Mutations in a nanobody against frataxin, worked one at a time

The target is frataxin from Pleistophoridae, shown here as a sequence that may be one domain of the protein.

Target sequence: MLQKIADQRSYLTAAHNTLTALEKKLDNDYGEIEHNNNVIEYTVDGVGRYVVSRQPSVMELWVSSPITGPSKFGMVEKKFVEKKNGMEIMKYFEMEMERIKRMLGNR

The binder is a nanobody, and residues in both chains are numbered sequentially along the sequences shown.

Starting nanobody: QVQLQESGGGLVQAGGSLRLSCAVSGISASKLITYWYRQAPGKQRELVAIIGILLLTKYADSAKGRFTISRDNTKNTVYLQMDNLKPEDTAVYYCNADNNYGSYWGQGTQVTVSS

Here is the predicted structure of the unmutated complex.
């Protein structure tokens, strides 16, 4: 129980820091960002809506991409990575931003 | 090993149609974002069409209304249907695809549209 409580506090801190950094990255000219308690929504006209949500019961961050579909990021050493490929969520969004730029013609 | 092979190019009269194929091997095409590019002699390569993993499609202005990108998962192939072709569509057409592991290119197929 004490370890689970400590892990949960570590998750909440890491998730907050990650979502704060992500919000800054998505505050750009390509789309509109909205941050509600547990969810970031990022809407790009002509592409669709990204949804990033906290999943504290499994200590994950979940992303829905209109381009690539769903991805789940687990916490490793205060960072969030997709288990299948080891991609950290900030790098994932760098790749998604390049795809958005191609779809908008800004390449 | 992921490989892309284009086919379906050739010589066609203005106003005609062609269907280009991008055959994918080594991975399911449904796991790739696929692009068609073209490059005319002396010009920069330009993006023509995109199909996302969830089938979201986008087209360059020059292609809208005339070209259609699609994917057939049973044949593991992405198509570019090109209708109402014009001489300015003459180019080498390239299939490109990517995922979070890499980016892959075909060798290109020549499309020539005569007046």

Everything said here about structure or binding, outcomes included, comes from a computer model and not from an experiment. Each mutant is compared with the working design, meaning the best design so far, which at first is the starting nanobody.

Q: I53 sits in CDR2. The mutation I53D replaces its branched, greasy side chain with a short, negatively charged one. What happens to predicted affinity?

A: Predicted affinity decreases sharply, and the working design stays as it was. I53 lies against the target's T68, and its backbone shares a hydrogen bond with the backbone of the target's I67. With D53 the model no longer settles on a placement it trusts, so the new contacts can't be read. A likely reason is that a charged group is costly to bury where a hydrophobic one sat.

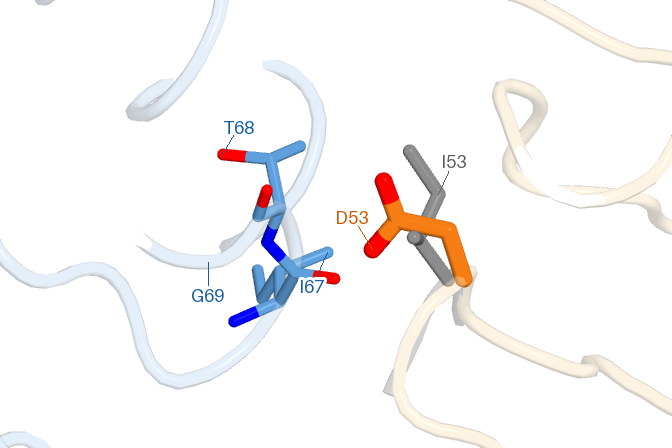
Close-up of I53D, with the old side chain in gray, the new one in orange and the target's I67, T68 and G69 in blue. In every panel, a dashed line is a polar contact in that particular model; the discussion ignores those that don't recur across predictions.

Q: Y35 is in CDR1. The mutation Y35L trades an aromatic ring with a hydroxyl group for a smaller, purely hydrophobic side chain. Does the mutant hold up?

A: It does not: there is a large drop in predicted affinity, and L35 is not kept. In the working design, Y35 both hydrogen-bonds to the target's R102 and lies against it. Leucine can't form a side-chain hydrogen bond and has no ring to set beside the arginine, which probably explains the loss. The model gives no dependable placement for the mutant, so its actual contacts remain unknown.

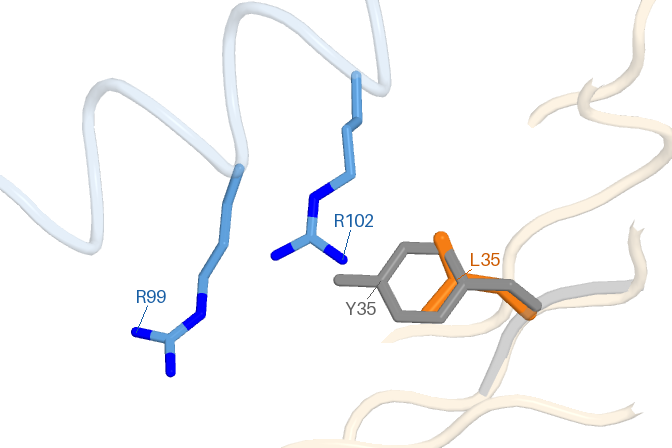
Close-up of Y35L with the target's R99 and R102.

Q: The same position is now changed to an acid, Y35E. The target has arginines in this area. Is a negative charge a good substitute for the tyrosine?

A: Not according to the model, as predicted affinity again decreases sharply and Y35 stays. Glutamate could in principle attract the target's R102, the residue that Y35 contacts and hydrogen-bonds to, yet no reliable placement emerges. Opposite charge alone therefore doesn't replace tyrosine here. What E35 and L35 have in common is the missing aromatic ring, so the ring may be what matters, though that is an inference.

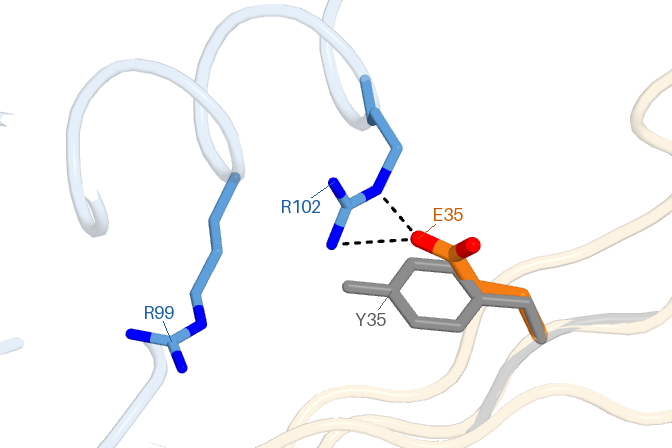
Close-up of Y35E with the target's R99 and R102.

Q: Two mutations come together: I53M in CDR2, which swaps a branched hydrophobic side chain for a longer, flexible one, and N99L in CDR3, which swaps a polar side chain for a hydrophobic one. How does the pair fare?

A: Predicted affinity decreases, though less severely than with I53D, and neither mutation is carried forward. I53 brings its contact with the target's T68 and the backbone hydrogen bond with I67, while N99 only grazes the target's M95 and R99. The model is unsure where the double mutant sits. Since the two changes were made together, the loss can't be assigned to either one.

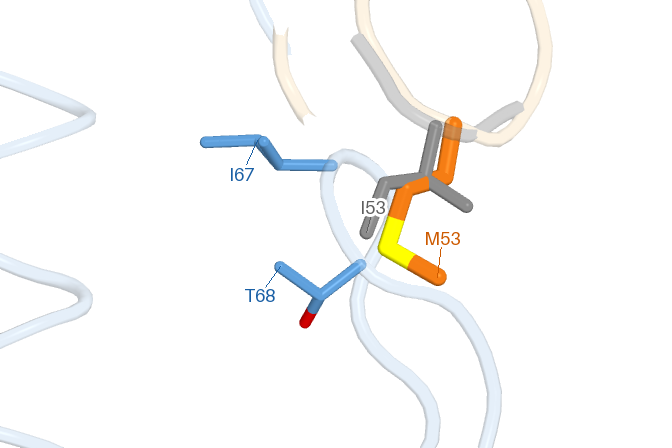
Close-up of I53M with the target's I67 and T68.

Q: Another pair: L54G in CDR2, which removes a whole hydrophobic side chain, and Y101S in CDR3, which cuts a large aromatic one down to a small polar one. What does the model predict?

A: The double mutant loses predicted affinity, a plain decrease, and the working design is unchanged. L54 rests on the target's G69, whereas G54 has only a slight contact with I67. Y101 lies against the target's N85, and S101 merely brushes it. Both positions lose contact surface, the probable cause, but the pair doesn't show which loss matters more.

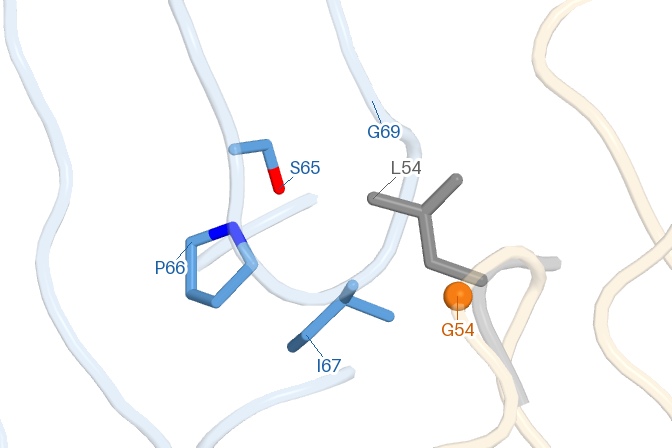
Close-up of L54G with the target's S65, P66, I67 and G69.

Q: Now G52V and L54M, both in CDR2. The first gives a bare glycine a branched hydrophobic side chain; the second exchanges leucine for the longer, more flexible methionine. Is this pair better or worse?

A: Predicted affinity increases, and by a large margin, so V52 and M54 both join the working design. G52 has only a faint contact with the target's I67, while V52 sits against I67 and M103. M54 reaches P66, I67, T68 and G69, where L54 met G69 alone, and its backbone gains a hydrogen bond with the backbone of I67. More hydrophobic contact is the likely reason. The two mutations arrived together, so their shares of the gain are unknown.

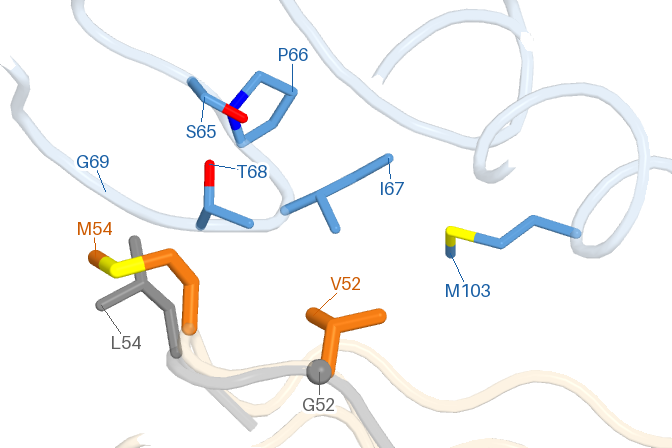
Close-up of G52V and L54M with the target's S65, P66, I67, T68, G69 and M103.

Q: Starting from that updated design, M54F puts a rigid aromatic ring where the flexible methionine was. Does a bigger hydrophobic group help?

A: No, predicted affinity decreases, and M54 stays. F54 still lies against the target's P66 and G69, but the contacts with I67 and T68 are gone, as is the backbone hydrogen bond with I67. Phenylalanine is hydrophobic and larger, so greasiness and size are not enough by themselves. Its stiff ring may simply follow this stretch of the target less well than methionine's flexible chain.

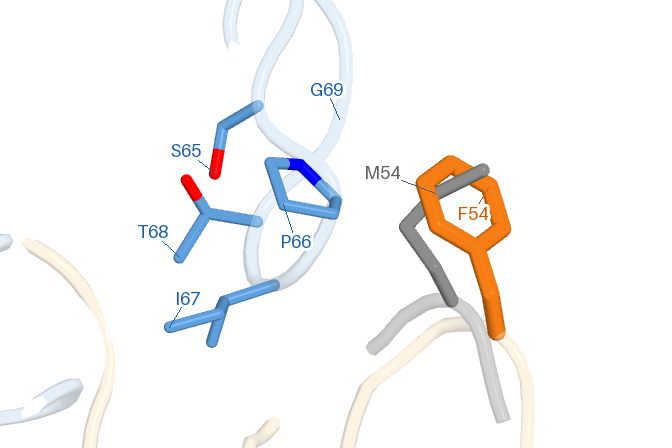
Close-up of M54F with the target's S65, P66, I67, T68 and G69.

Q: M54A goes the other way, cutting the side chain back to a single methyl group. How much does that cost?

A: A great deal: predicted affinity decreases sharply, and the mutation is dropped. A54 has only slight contact with the target's P66 and I67, and the backbone hydrogen bond with I67 disappears. Nearby, K58 also loses its contact with the target's G46. Alanine is hydrophobic but too short to cover the surface that M54 covers, which is the simplest reading of the loss.

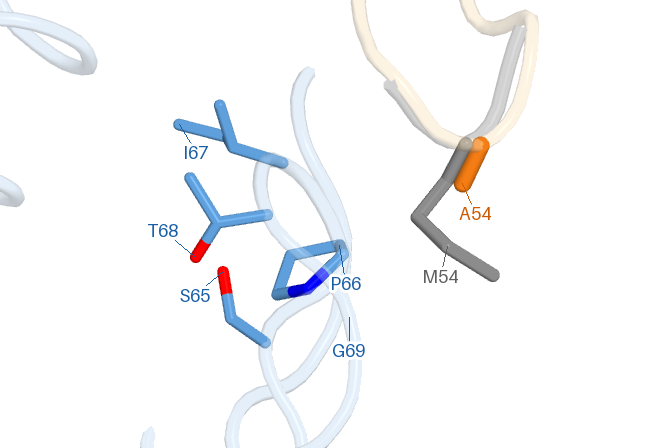
Close-up of M54A with the target's S65, P66, I67, T68 and G69.

Q: In CDR3, N100Y and Y101F are made together. One turns a small polar side chain into a large aromatic one; the other removes a hydroxyl group from a ring. What is the outcome?

A: Predicted affinity decreases, so N100 and Y101 remain. Y100 touches more of the target than N100 did, adding N85 and Y92 to M87 and M95, but the hydrogen bond to R99 is lost. F101 still rests on N85, as Y101 does, and K58 loses its contact with G46. The missing hydrogen bond may outweigh the added surface, although the pairing prevents a firm assignment.

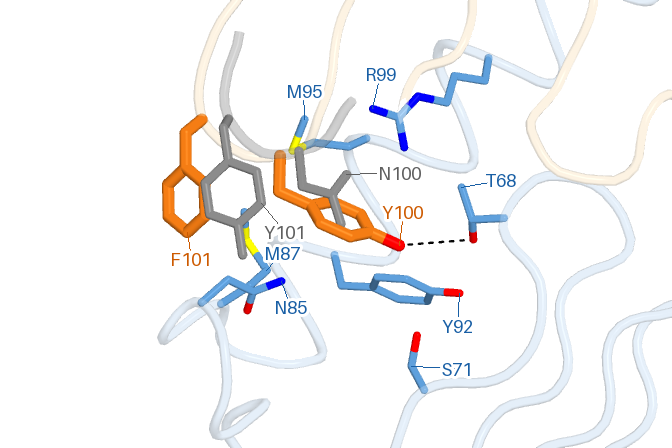
Close-up of N100Y and Y101F with the target's T68, S71, N85, M87, Y92, M95 and R99.

Q: The next mutant combines L56Q in CDR2, hydrophobic to polar, with N99P in CDR3, which brings in a proline. Can the interface absorb both?

A: It can't, in the model's view: predicted affinity decreases sharply and both mutations are discarded. L56 sits against the target's V47 and M103; Q56 keeps M103 and hydrogen-bonds to the backbone of V47. At position 99, the backbone hydrogen bond to the target's R99 is lost, and P99 has no lasting contact. The salt bridge from D98 to R102 and the contact of K58 with G46 go as well. Proline has no backbone N-H to offer and may disturb the loop, but L56Q could also contribute.

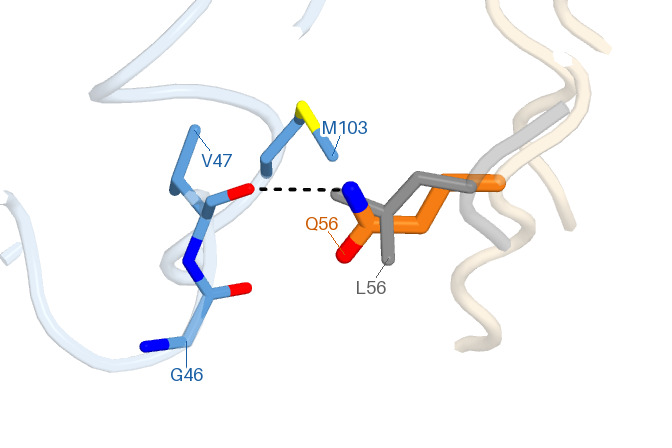
Close-up of L56Q with the target's G46, V47 and M103.

Q: M54V returns to position 54 with a short, branched hydrophobic side chain. Is valine long enough?

A: Apparently not, since predicted affinity decreases sharply and M54 is retained. V54 stays near the target's S65, P66, I67, T68 and G69 but makes only light contact with each. The backbone hydrogen bond with I67 is lost, and so is the contact between K58 and G46. As with alanine, the side chain is hydrophobic but short, and reach seems to be what is missing.

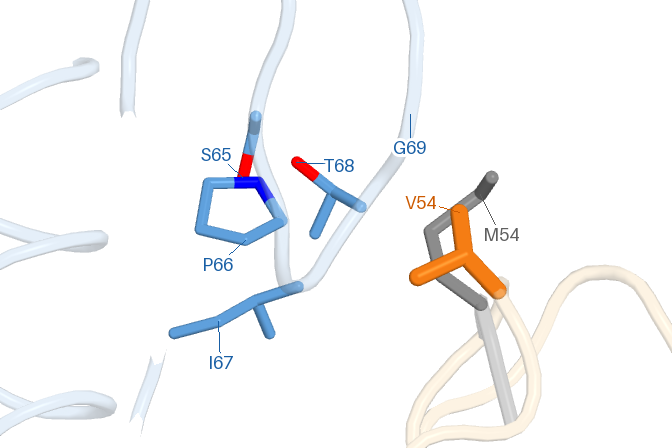
Close-up of M54V with the target's S65, P66, I67, T68 and G69.

Q: K31D, in CDR1, reverses a charge from positive to negative. Does the target notice?

A: Hardly: predicted affinity stays about the same, and with no improvement K31 is kept. Neither K31 nor D31 has a steady contact with the target. A charge reversal can matter a great deal inside an interface, but this side chain appears to sit outside it, which fits the flat result.

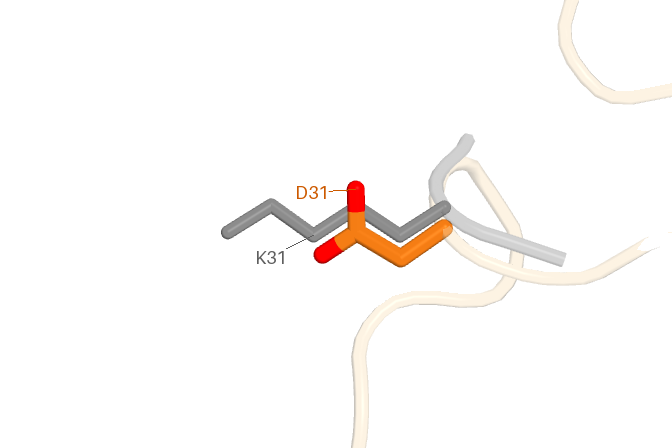
Close-up of K31D, with no target residue close enough to be drawn.

Q: M54Y places an aromatic ring with a hydroxyl group at position 54. Does the added polar group make a ring work here?

A: Predicted affinity decreases, and the working design keeps M54. Y54 lies against the target's P66 and G69 but loses I67 and T68, together with the backbone hydrogen bond to I67. Those are the same losses seen with phenylalanine, so the hydroxyl group brings no visible rescue. A rigid ring again seems a poorer match than a flexible chain.

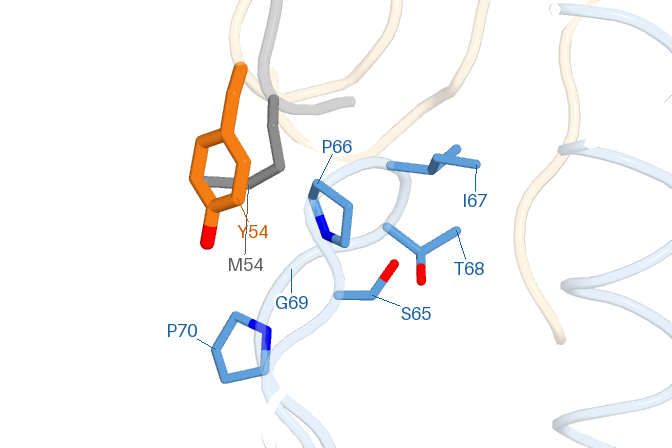
Close-up of M54Y with the target's S65, P66, I67, T68, G69 and P70.

Q: I53L and L56Y are both in CDR2. The first only moves the branch point of a hydrophobic side chain; the second replaces leucine with a bulky aromatic residue. How does this mutant do?

A: There is a sharp decrease in predicted affinity, and neither change is kept. I53 contributes contact with the target's T68 and the backbone hydrogen bond with I67, while L56 rests against V47 and M103. The model finds no trustworthy arrangement for the mutant, so the contacts can't say what fails. Tyrosine's extra bulk might be hard to fit at position 56, but the two mutations can't be separated.

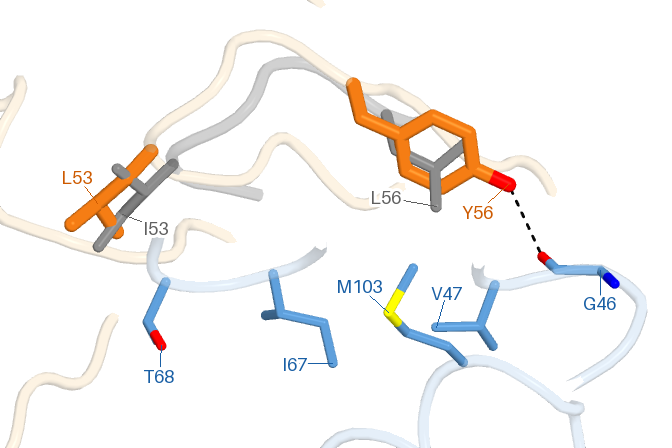
Close-up of I53L and L56Y with the target's G46, V47, I67, T68 and M103.

Q: D98E, in CDR3, keeps the negative charge and makes the side chain one carbon longer. Does so small a change register?

A: It does: predicted affinity increases, and E98 enters the working design beside V52 and M54. Both D98 and E98 form salt bridges with the target's R99 and R102, while the backbone hydrogen bond from N99 to R99 is lost. The listed contacts therefore don't account for the gain. Perhaps the longer acid meets the two arginines more comfortably, but that is only a guess.

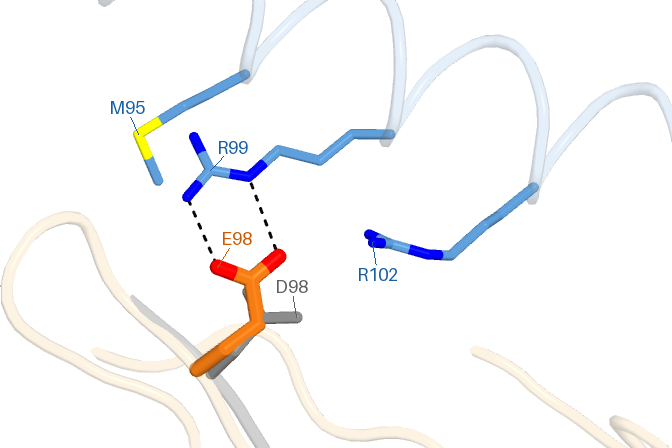
Close-up of D98E with the target's M95, R99 and R102.

Q: T57I in CDR2 and Y101V in CDR3 are tested together, each putting in a branched hydrophobic side chain. What follows?

A: Predicted affinity is essentially unchanged, so the mutations are not adopted. Position 57 has no steady contact with the target either way. V101 only skims the target's N85, where Y101 rests on it. Elsewhere L56 gains contact with P66 and N100 loses contact with M95. These small shifts may offset one another, and the pair suggests that tyrosine at 101 is not strictly required.

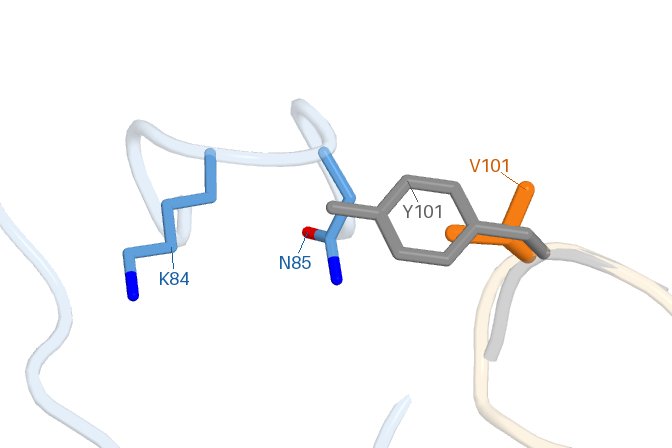
Close-up of Y101V with the target's K84 and N85.

Q: K31D comes up again, this time in the design that carries E98. Does the new background alter the answer?

A: No, predicted affinity again holds level, and K31 stays. Lysine and aspartate alike lack any steady contact with the target. The repeat supports the earlier reading that this position lies outside the working part of the interface, so its charge has little influence.

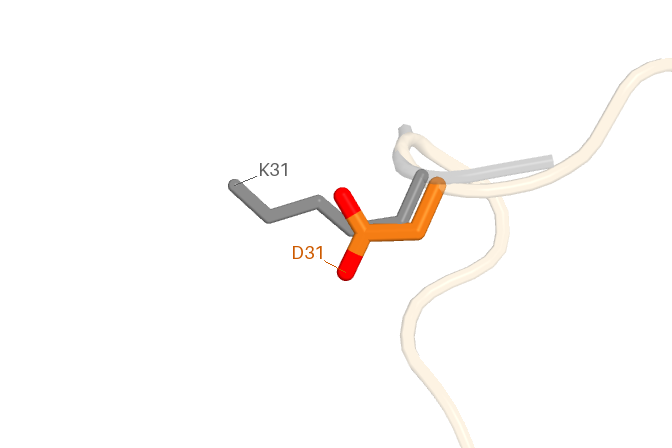
Close-up of K31D in the design carrying E98, with no target residue close enough to be drawn.

Q: Last, I50E and Y59Q, both in CDR2 by the numbering used here. One replaces a hydrophobic side chain with an acid, the other an aromatic ring with a polar amide. What is the result?

A: Predicted affinity decreases sharply, and both mutations are rejected. I50 lies against the target's R102 and M103, while Y59 makes only marginal contact with N106. The model can't place the mutant with any assurance. Burying a charge beside M103 is a plausible cause, even with an arginine nearby, but Y59Q may also play a part.

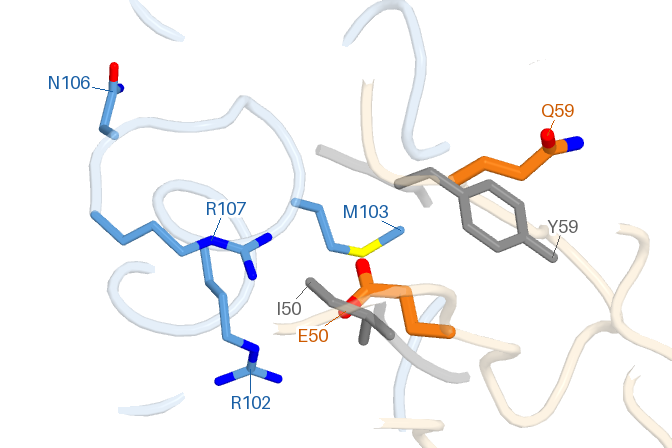
Close-up of I50E and Y59Q with the target's R102, M103, N106 and R107.

The best design overall is thus the starting nanobody with G52V, L54M and D98E. Its predicted affinity is far higher than that of the start, and the model is confident in its interface.

Final nanobody: QVQLQESGGGLVQAGGSLRLSCAVSGISASKLITYWYRQAPGKQRELVAIIVIMLLTKYADSAKGRFTISRDNTKNTVYLQMDNLKPEDTAVYYCNAENNYGSYWGQGTQVTVSS

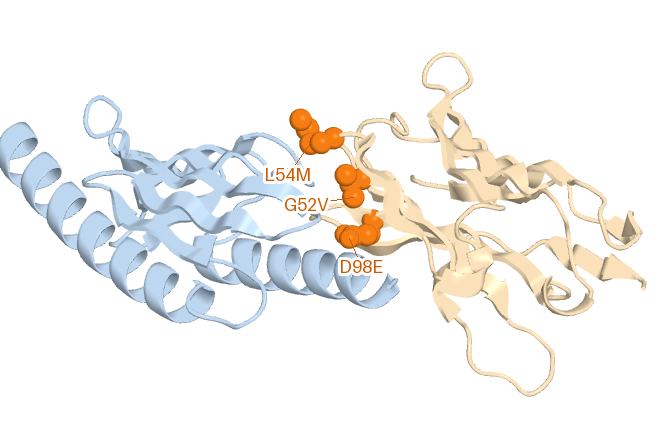
The whole final complex, with the target in pale blue, the binder in pale orange and the side chains that differ from the start as orange spheres.

What does this target want from a binder? The predictions favor a hydrophobic CDR2 against the target's P66 to G69 loop and M103. Position 54 is the best tested: a long, flexible methionine is preferred, rings lose some predicted affinity, and short side chains lose much more. Valine at 52 came in alongside that methionine, so its own value is likely but not isolated. At 53, isoleucine is the safe choice. Aspartate alone is strongly disfavored there, and methionine and leucine failed only in company with other mutations. Leucine at 56 and isoleucine at 50 also look worth keeping, with the same caution about paired changes.

The target's R99 and R102 call for a different chemistry. The predictions favor an acid at 98, glutamate over aspartate, and tyrosine at 35, where neither leucine nor glutamate will do. Asparagine at 100 offers a hydrogen bond to R99 that is probably worth preserving. Position 101 seems more forgiving, and 31 is free to vary without apparent gain or harm. Above all, the predictions advise against putting a charge at 53, shortening the side chain at 54, or assuming that any acid near an arginine will help.